A protein surface built largely of β-strands poses a mixed chemical problem: a binder must find partners for exposed backbone groups, cover nonpolar side chains and accommodate the charges between them. Here that surface belonged to an HTH LytTR-type domain-containing protein from Cytophagales, and the binder was an antibody Fv. All structures, and all verdicts on whether a mutation strengthened, weakened or preserved binding, were computed rather than measured.

Target sequence: MNNNIIPIGSRKKVPSEDILYLQSDLNYTKVFLVNGQMIFSSTTLKIIESRLAENPEFLRINRGLVINRQHVKTYQEASVELSNKLSFKVSRRRKPFLQTSL

Starting design: VH: EVQLVESGGGLVQPGRSLRLSCTASGFTFSNYYMSWVRQAPGKGLEWVAEIRNKAHSYHTEYAESVKGRFTISRDDSKSIVYLQMNSLRTEDTALYYCTREDQLEVEEIDIYFPTYDVWGKGTTVTVSS VL: DIQMTQSPSSVSASVGDRVTITCRASQSVSSSLNWYQQKPGKAPKLLIYAADQLHSGVPSRFSGSGSGTDFTLTISSLQPEDFASYFCQQMYQPPYTFGGGTKVEME

Backbone model:
């Protein structure tokens, strides 16, 4: 029914459209929401990313960041701008993949 | 030297129009977003409008208080940003600053944050009967 | 709209004092919070971006902290050139609102 609901750890689930991006913080993950709130998860970014296998809107852009494609405003060269005006650096390794996905 | 120089301010009656210009120098103007911020006498700062660059389709945003009356535009060949102000009201009386919006990196996280890193000296608009 | 409440509105201080200015957002702005300094008759000057990042050329006695809704600008040892007004600004979503300002003046 709600297959766009993302489990982010600690029994918390968030609609996919509410997530702007996820940021690695050592063994934790910061989940940044469109409303400006941040959810701190004890689950690593690597593990959360594995849970997103059926959610192609989430794209790993470098070792510390996963973005939500639904909120991308522009993609230019080595950076991606989201709806919150932040721009995110894309690693050289990920650049060819994101040029075809965005 | 990076500079922004505003011009076109003056004394006008309510309901009239005025066009502000901001001439940029010392940087590659076409790479930056530009904004107008105003400061009424004895008051704080109020964002007015933003225009993005060509790479972002010159997208514009406006404060609700000016939407429909003010138009921001730019001429990249002349390095000028404009503010066309129509149907002026007494509450539009302010010092109008032109600003450059830059994206500054936080290297630890590979994220760039928006700032107003360059400001002009402003041009005064007075709307009075 | 996101309202930015800045306090105090003014502070009287002496050279060498530690000065703390706070800024509170009506809803979370994450870390998209800038601090500006404005001297009388001059344009604002960027001090801090991303809540806690010192802009190039700004003295290390300035520091910023906070995230979400509560932010602080600190001047660790006030210098004569620091008597000015200070403004916070969120750039998380339009309108990109400023705080009402804090005037730091000589005691």
């Amino acid at each position: 029914m709600n297959n766009n609901i993302i489990p982010i750890g600690s029994r918390k689930k968030v609609p996919s459209e509410d997530i702007l991006y996820l940021q690695s913080d050592l063994n934790y993950t910061k989940v940044f929401l469109v409303n400006g709130q941040m959810i701190f998860s004890s689950t690593t970014l690597k593990i959360i990313e594995s849970r997103l296998a059926e959610n192609p809107e989430f794209l790993r852009i470098n070792r510390g960041l996963v973005i939500n494609r639904q909120h991308v405003k522009t993609y230019q060269e080595a950076s991606v701008e989201l709806s919150n005006k932040l721009s995110f650096k894309v690693s050289r390794r990920r650049k060819p993949f994101l040029q075809t996905s965005l | 030297e990076v500079q922004l120089v505003e011009s076109g301010g003056g004394l006008v009656q309510p309901g009239r129009s005025l066009r502000l210009s901001c001439t940029a120098s010392g940087f590659t103007f076409s790479n930056y977003y530009m904004s107008w911020v105003r400061q009424a006498p004895g008051k704080g700062l109020e964002w007015v409008a933003e225009i993005r660059n060509k790479a972002h389709s010159y997208h514009t945003e406006y404060a609700e208080s000016v939407k429909g009356r003010f138009t921001i535009s730019r001429d990249d060949s002349k390095s000028i940003v404009y503010l066309q102000m129509n149907s002026l009201r007494t509450e539009d009386t302010a010092l109008y600053y032109c600003t450059r919006e830059d994206q500054l990196e936080v290297e630890e996280i590979d994220i760039y944050f928006p700032t107003y890193d360059v400001w002009g000296k402003g041009t005064t608009v007075t709307v009075s009967s | 709209d996101i309202q930015m409440t800045q306090s105090p509105s003014s502070v009287s201080a002496s050279v060498g004092d530690r000065v703390t200015i706070t800024c509170r957002a009506s809803q979370s702005v994450s870390s998209s919070l800038n601090w500006y300094q404005q001297k009388p008759g001059k344009a604002p000057k960027l001090l801090i971006y991303a809540a806690d990042q010192l802009h190039s050329g700004v003295p290390s006695r300035f520091s910023g902290s906070g995230s979400g809704t509560d932010f602080t600008l600190t001047i660790s040892s006030l210098q004569p050139e620091d008597f000015a007004s200070y403004f916070c600004q969120q750039m998380y979503q339009p309108p990109y609102t400023f705080g009402g300002g804090t005037k730091v003046e000589m005691e």

Numbering runs sequentially along each chain, without an antibody numbering scheme. Binder residues are marked VH or VL, and unmarked ones belong to the target.

In the starting model, CDR-H3 lay along a target strand, where VH Asp110 and VH Tyr112 paired their backbones with Lys89 and Ser87. Between them, VH Ile111 rested against Tyr21, Leu65, Leu86 and Phe88. Lys85 formed salt bridges with VH Glu50 and VH Glu101, Glu81 met VH Tyr33 and VH Arg52, and VL covered the region around Gly36. This design was the first running best.

The first variant, VH Gln103→Asn, left predicted affinity about the same. The glutamine, in CDR-H3, had only grazed Lys85 and Ser87, and the shorter amide still grazed Ser87, so little was at stake. The mutation was not kept.

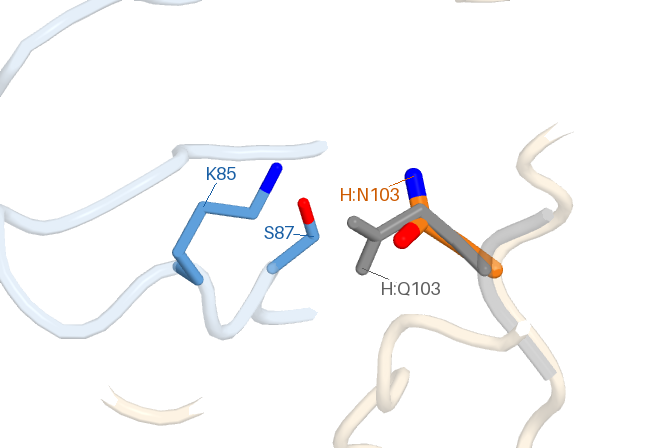
VH Gln103→Asn near Lys85 and Ser87, with the old side chain gray, the new one orange and target residues blue. These views use one predicted model apiece and draw its polar contacts as dashes; the text counts only contacts that most of the models share.

VL Tyr92→Thr, in CDR-L3, was predicted to be tolerated. Tyrosine had hydrogen-bonded to the backbone of Leu33, Val34 and Gly36 and lain against Asn35 and Asn84, whereas threonine merely brushed Ser83, Asn84 and Lys85. Those contacts apparently contributed less than their appearance suggested. With nothing gained, tyrosine stayed.

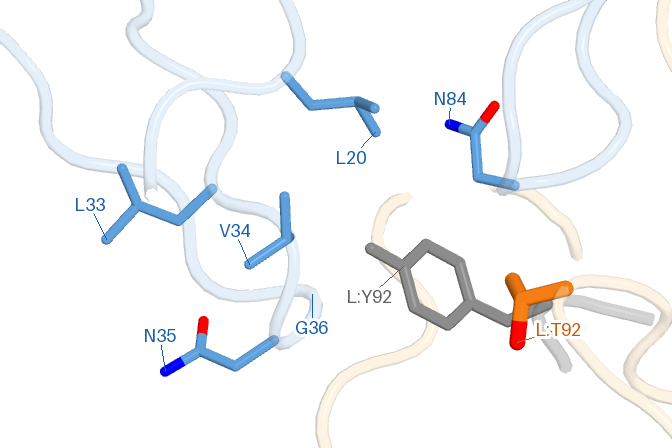
VL Tyr92→Thr beside Leu33, Val34, Asn35, Gly36 and Asn84.

VH Glu101→Tyr made a far poorer predicted binder. It removed a CDR-H3 salt bridge to Lys85, and the variant could not be placed confidently on the target. A bulky neutral ring was probably no substitute for a carboxylate beside that lysine.

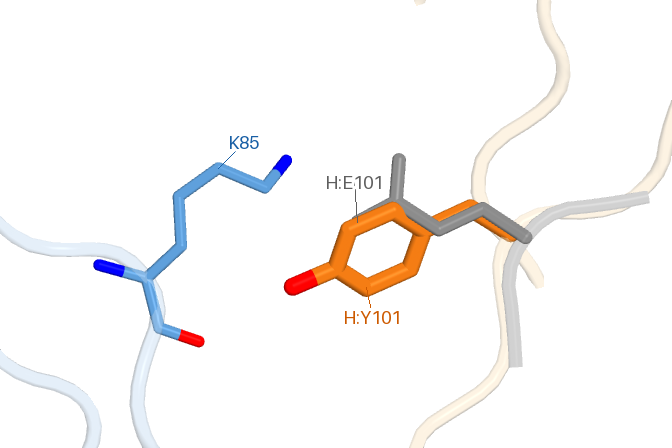
VH Glu101→Tyr near Lys85, with the variant laid onto the earlier design's pose.

VH Gln103→Asp ranked far worse, and no reliable complex emerged. The glutamine's faint contacts did not explain this. Because the similarly sized asparagine had been tolerated, charge was the likely cause, perhaps through repulsion within an already acidic loop.

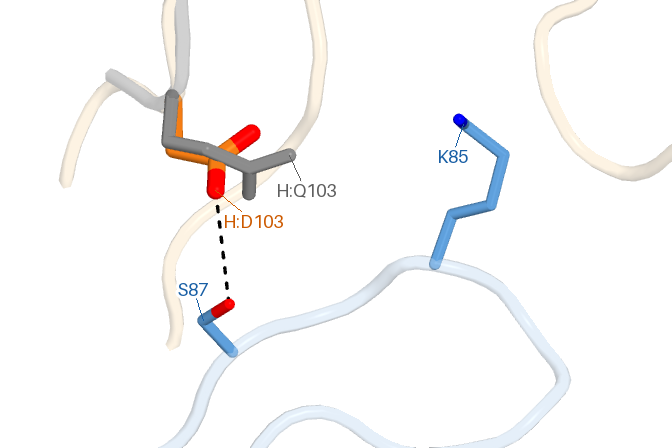
VH Gln103→Asp near Lys85 and Ser87.

With VH Ile111→Arg, predicted affinity was much lower. Isoleucine had covered the nonpolar patch around Tyr21, Leu65 and Phe88, while arginine left the binding geometry uncertain. Burying a long, charged side chain there would presumably strip it of water without supplying a countercharge.

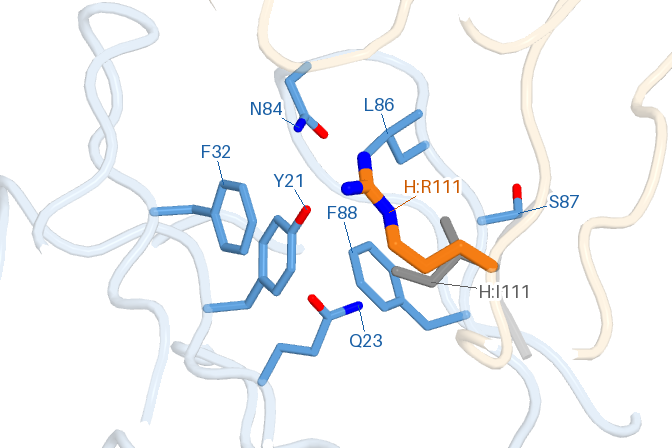
VH Ile111→Arg laid onto the earlier design's pose, among Tyr21, Gln23, Leu86 and Phe88.

VL Ser28→Ile, in CDR-L1, was expected to hurt. Isoleucine still touched Gly36 and Gln37 but had no hydroxyl for the hydrogen bond to the Gly36 backbone. VL Tyr92 also lost its bond to Leu33, and VH Arg52 came near the like-charged Lys73. A small polar residue seemed to suit this exposed backbone better.

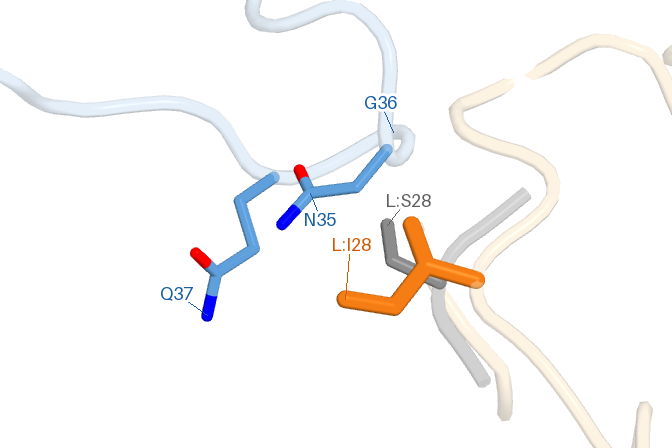
VL Ser28→Ile beside Asn35, Gly36 and Gln37.

A variant combining VH Tyr112→Leu, VL Ser32→Leu and VL Tyr96→Arg ranked far worse. The original residues had respectively lain against Ser87 and Lys89, skimmed Leu86, and touched Lys85. Arginine beside that lysine may have been repelled, but with simultaneous mutations and no dependable structure, blame could not be assigned.

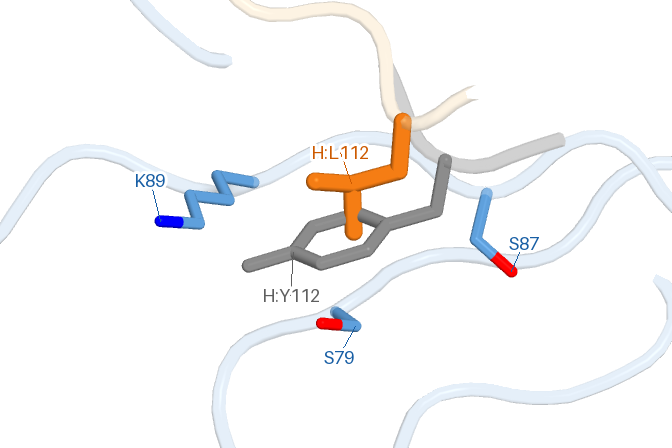
VH Tyr112→Leu with Ser79, Ser87 and Lys89.

VH Ile111→Tyr was predicted to be severely damaging. As with arginine, the packing on the nonpolar patch gave way to an uncertain pose. Tyrosine is uncharged, which suggested that size and shape mattered here too.

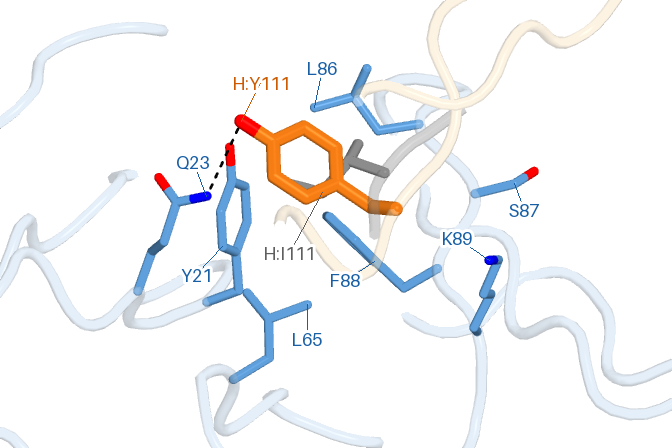
VH Ile111→Tyr among Tyr21, Leu65, Leu86 and Phe88.

VH Phe113→Val lowered predicted affinity sharply. This CDR-H3 ring had rested on Leu86, and the variant had no trustworthy placement. Valine may have been too short to reach the leucine or to support the loop's shape.

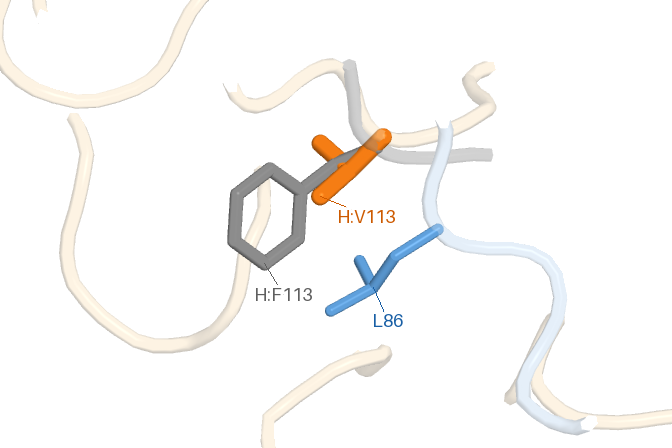
VH Phe113→Val next to Leu86.

VL Tyr96→Leu gave a better predicted binder and became the running best. Both side chains reached from CDR-L3 to Lys85, and the only other difference was a lost hydrogen bond from VH His56 to Thr74, so the contacts did not explain the gain. Leucine possibly fitted the lysine's hydrocarbon stem with less crowding.

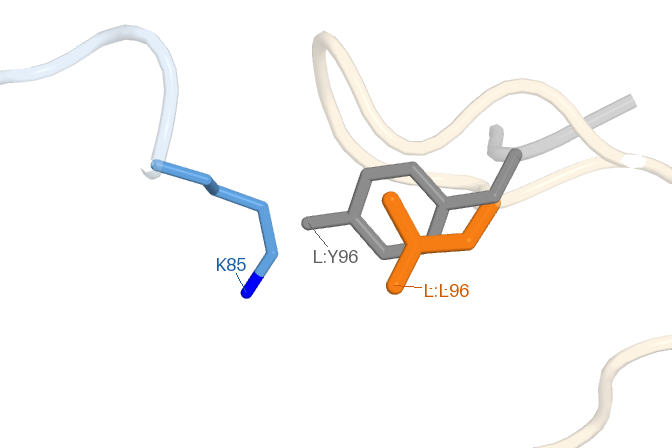
VL Tyr96→Leu next to Lys85.

On that background, VH His56→Val in CDR-H2 was predicted to be advantageous and was carried forward. Histidine had been touching Lys73, Thr74 and Glu81, while valine touched only Thr74. Elsewhere, VH Gln103 gained a hydrogen bond to the Lys85 backbone. A compact nonpolar group may have suited the threonine better than an imidazole that no longer bonded to it.

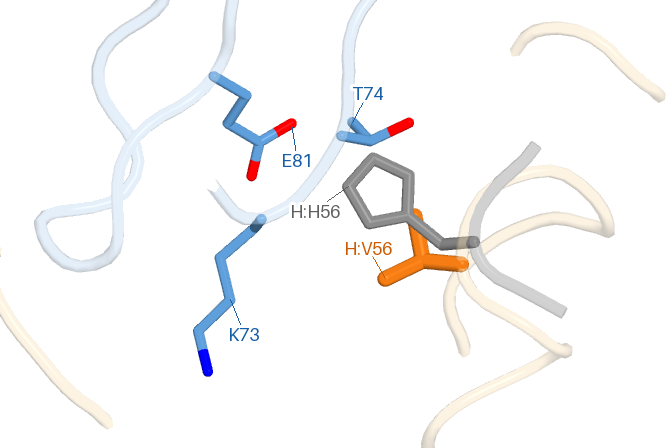
VH His56→Val with Lys73, Thr74 and Glu81.

VH Tyr112→Asn ranked worse than the new running best. Backbone pairing with Ser87 survived, but neither this residue nor VH Asp110 still packed against Lys89, and VH Gln103 traded a hydrogen bond to Ser87 for simple contact. The ring evidently offered something beyond the main-chain bond.

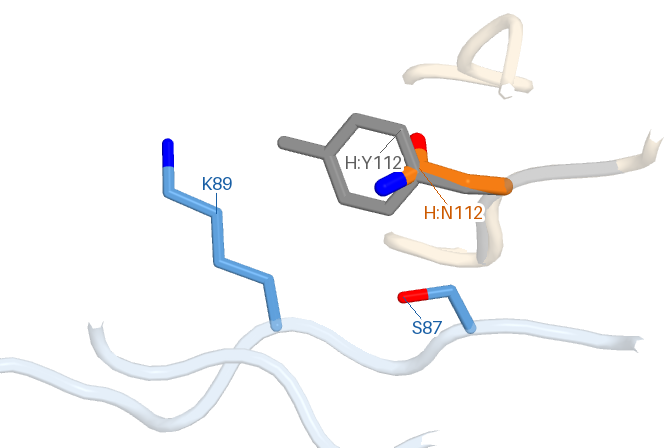
VH Tyr112→Asn beside Ser87 and Lys89.

Together, VH Ile109→Thr, VH Asp110→Leu and VH Ile111→Asn produced a far poorer predicted binder. Threonine nearly lost touch with Gln23, while leucine kept the backbone bond to Lys89 and reached Asn62. Asparagine hydrogen-bonded to Gln23 but retained only Phe88 from the nonpolar patch. The VH Glu105 salt bridge to Lys89 and the VH Gln103 bond to Lys85 also disappeared. Uncovering the patch was a plausible cause, though not an isolated one.

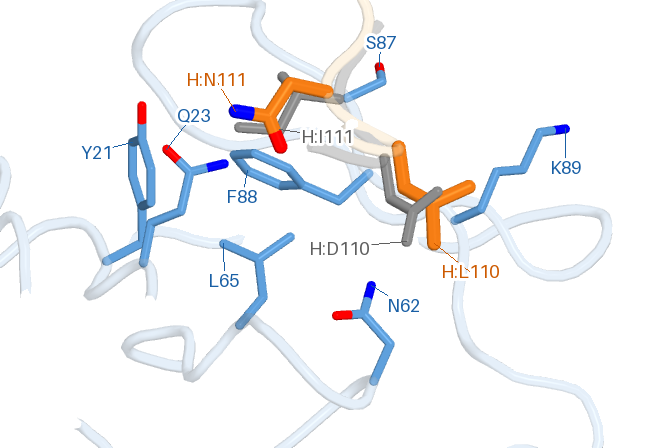
VH Ile111→Asn and VH Asp110→Leu among Tyr21, Gln23, Asn62, Leu65, Phe88 and Lys89.

The combination of VH Tyr33→Asn, VH Glu105→Trp and VH Ile111→Leu was expected to hurt greatly. It altered the CDR-H1 partner of Glu81, the salt-bridge partner of Lys89 and the residue on the nonpolar patch at once. No convincing complex resulted, and whether leucine alone would have been tolerated remained unknown.

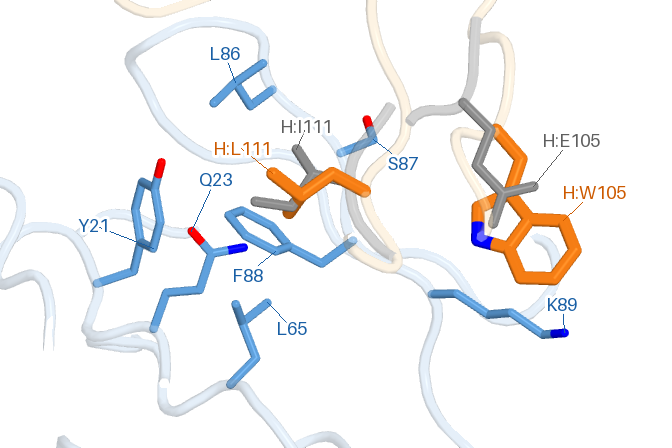
VH Ile111→Leu and VH Glu105→Trp with Tyr21, Leu65, Phe88 and Lys89.

For VH Phe113→Trp, predicted affinity was lower. Tryptophan still covered Leu86, and VL Ser30 gained contact with Gly36, but CDR-H3 lost its links from VH Gln103 to Lys85, VH Glu105 to Lys89 and VH Ile109 to Gln23. The larger ring probably displaced the loop. Taken with the valine result, this pointed to phenylalanine as the best-fitting size tried.

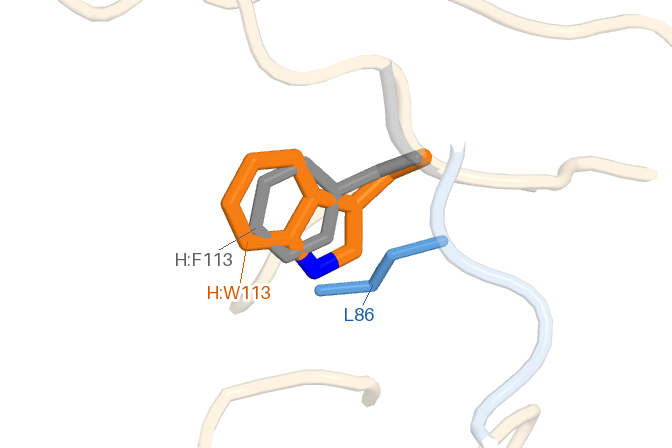
VH Phe113→Trp next to Leu86.

VH Ala55→Pro, VH Asp102→Thr and VH Ile109→Thr were jointly expected to help, and all entered the running best. In CDR-H2, alanine had hardly reached Thr74, whereas proline settled against Gln76. VH position 102 had no steady target contact before or after, although the mutation made CDR-H3 less acidic. VH Thr109 largely withdrew from Gln23, which VH Ile111 picked up while leaving Leu86. The VH Glu105 salt bridge and the VH Gln103 bond to Ser87 were lost. No single mutation could be credited with the net gain.

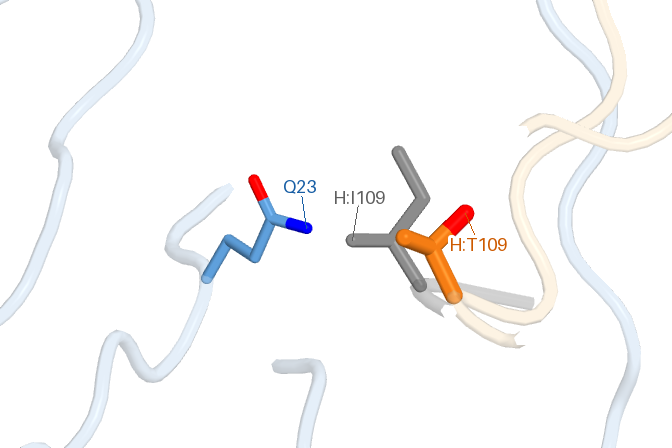
VH Ile109→Thr next to Gln23.

VH Tyr112→Ile ranked far worse. Isoleucine kept both the backbone bond and the packing with Ser87. VH Gln103 lost its bond to Lys85 and VH Ile111 left Gln23, yet VH Glu105 regained its salt bridge and VL Tyr92 its bond to Leu33. These mixed changes did not account for so large a drop, though they again suggested a preference for tyrosine here.

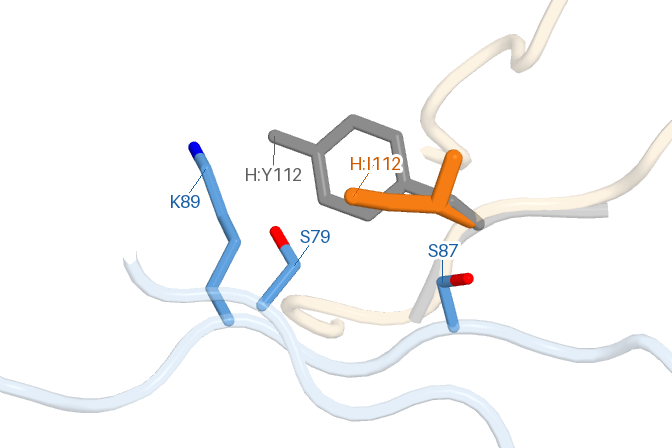
VH Tyr112→Ile with Ser79, Ser87 and Lys89.

The best design overall therefore carried VL Tyr96→Leu, VH His56→Val, VH Ala55→Pro, VH Asp102→Thr and VH Ile109→Thr. It was a far better predicted binder than the starting design, and its interface was modelled with confidence.

Final design: VH: EVQLVESGGGLVQPGRSLRLSCTASGFTFSNYYMSWVRQAPGKGLEWVAEIRNKPVSYHTEYAESVKGRFTISRDDSKSIVYLQMNSLRTEDTALYYCTRETQLEVEETDIYFPTYDVWGKGTTVTVSS VL: DIQMTQSPSSVSASVGDRVTITCRASQSVSSSLNWYQQKPGKAPKLLIYAADQLHSGVPSRFSGSGSGTDFTLTISSLQPEDFASYFCQQMYQPPLTFGGGTKVEME

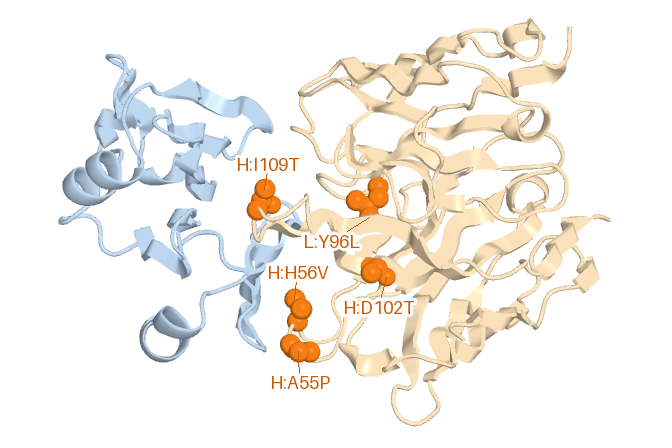
The whole final complex, with the target pale blue, the binder pale orange and side chains that differ from the start as orange spheres.

The predictions favored a CDR-H3 that paired its backbone with Ser87 and Lys89 and presented closely fitted side chains: isoleucine at VH 111 for the nonpolar patch, tyrosine at VH 112 over Ser87, and phenylalanine at VH 113 on Leu86. Around Lys85 they favored the carboxylate of VH Glu101, accompanied by the untested VH Glu50, with leucine at VL 96 and a neutral amide at VH 103. At the margins they preferred serine at VL 28 for the Gly36 backbone and valine at VH 56 for Thr74, with proline at VH 55 supported only as part of a combination. VL 92 accepted threonine as well as tyrosine, and the salt bridge to Lys89 appeared dispensable. The changes to avoid, by these predictions, were charge or extra bulk at VH 111, a smaller or larger residue at VH 113, loss of the ring at VH 112, an acid at VH 103, and replacement of the acid at VH 101.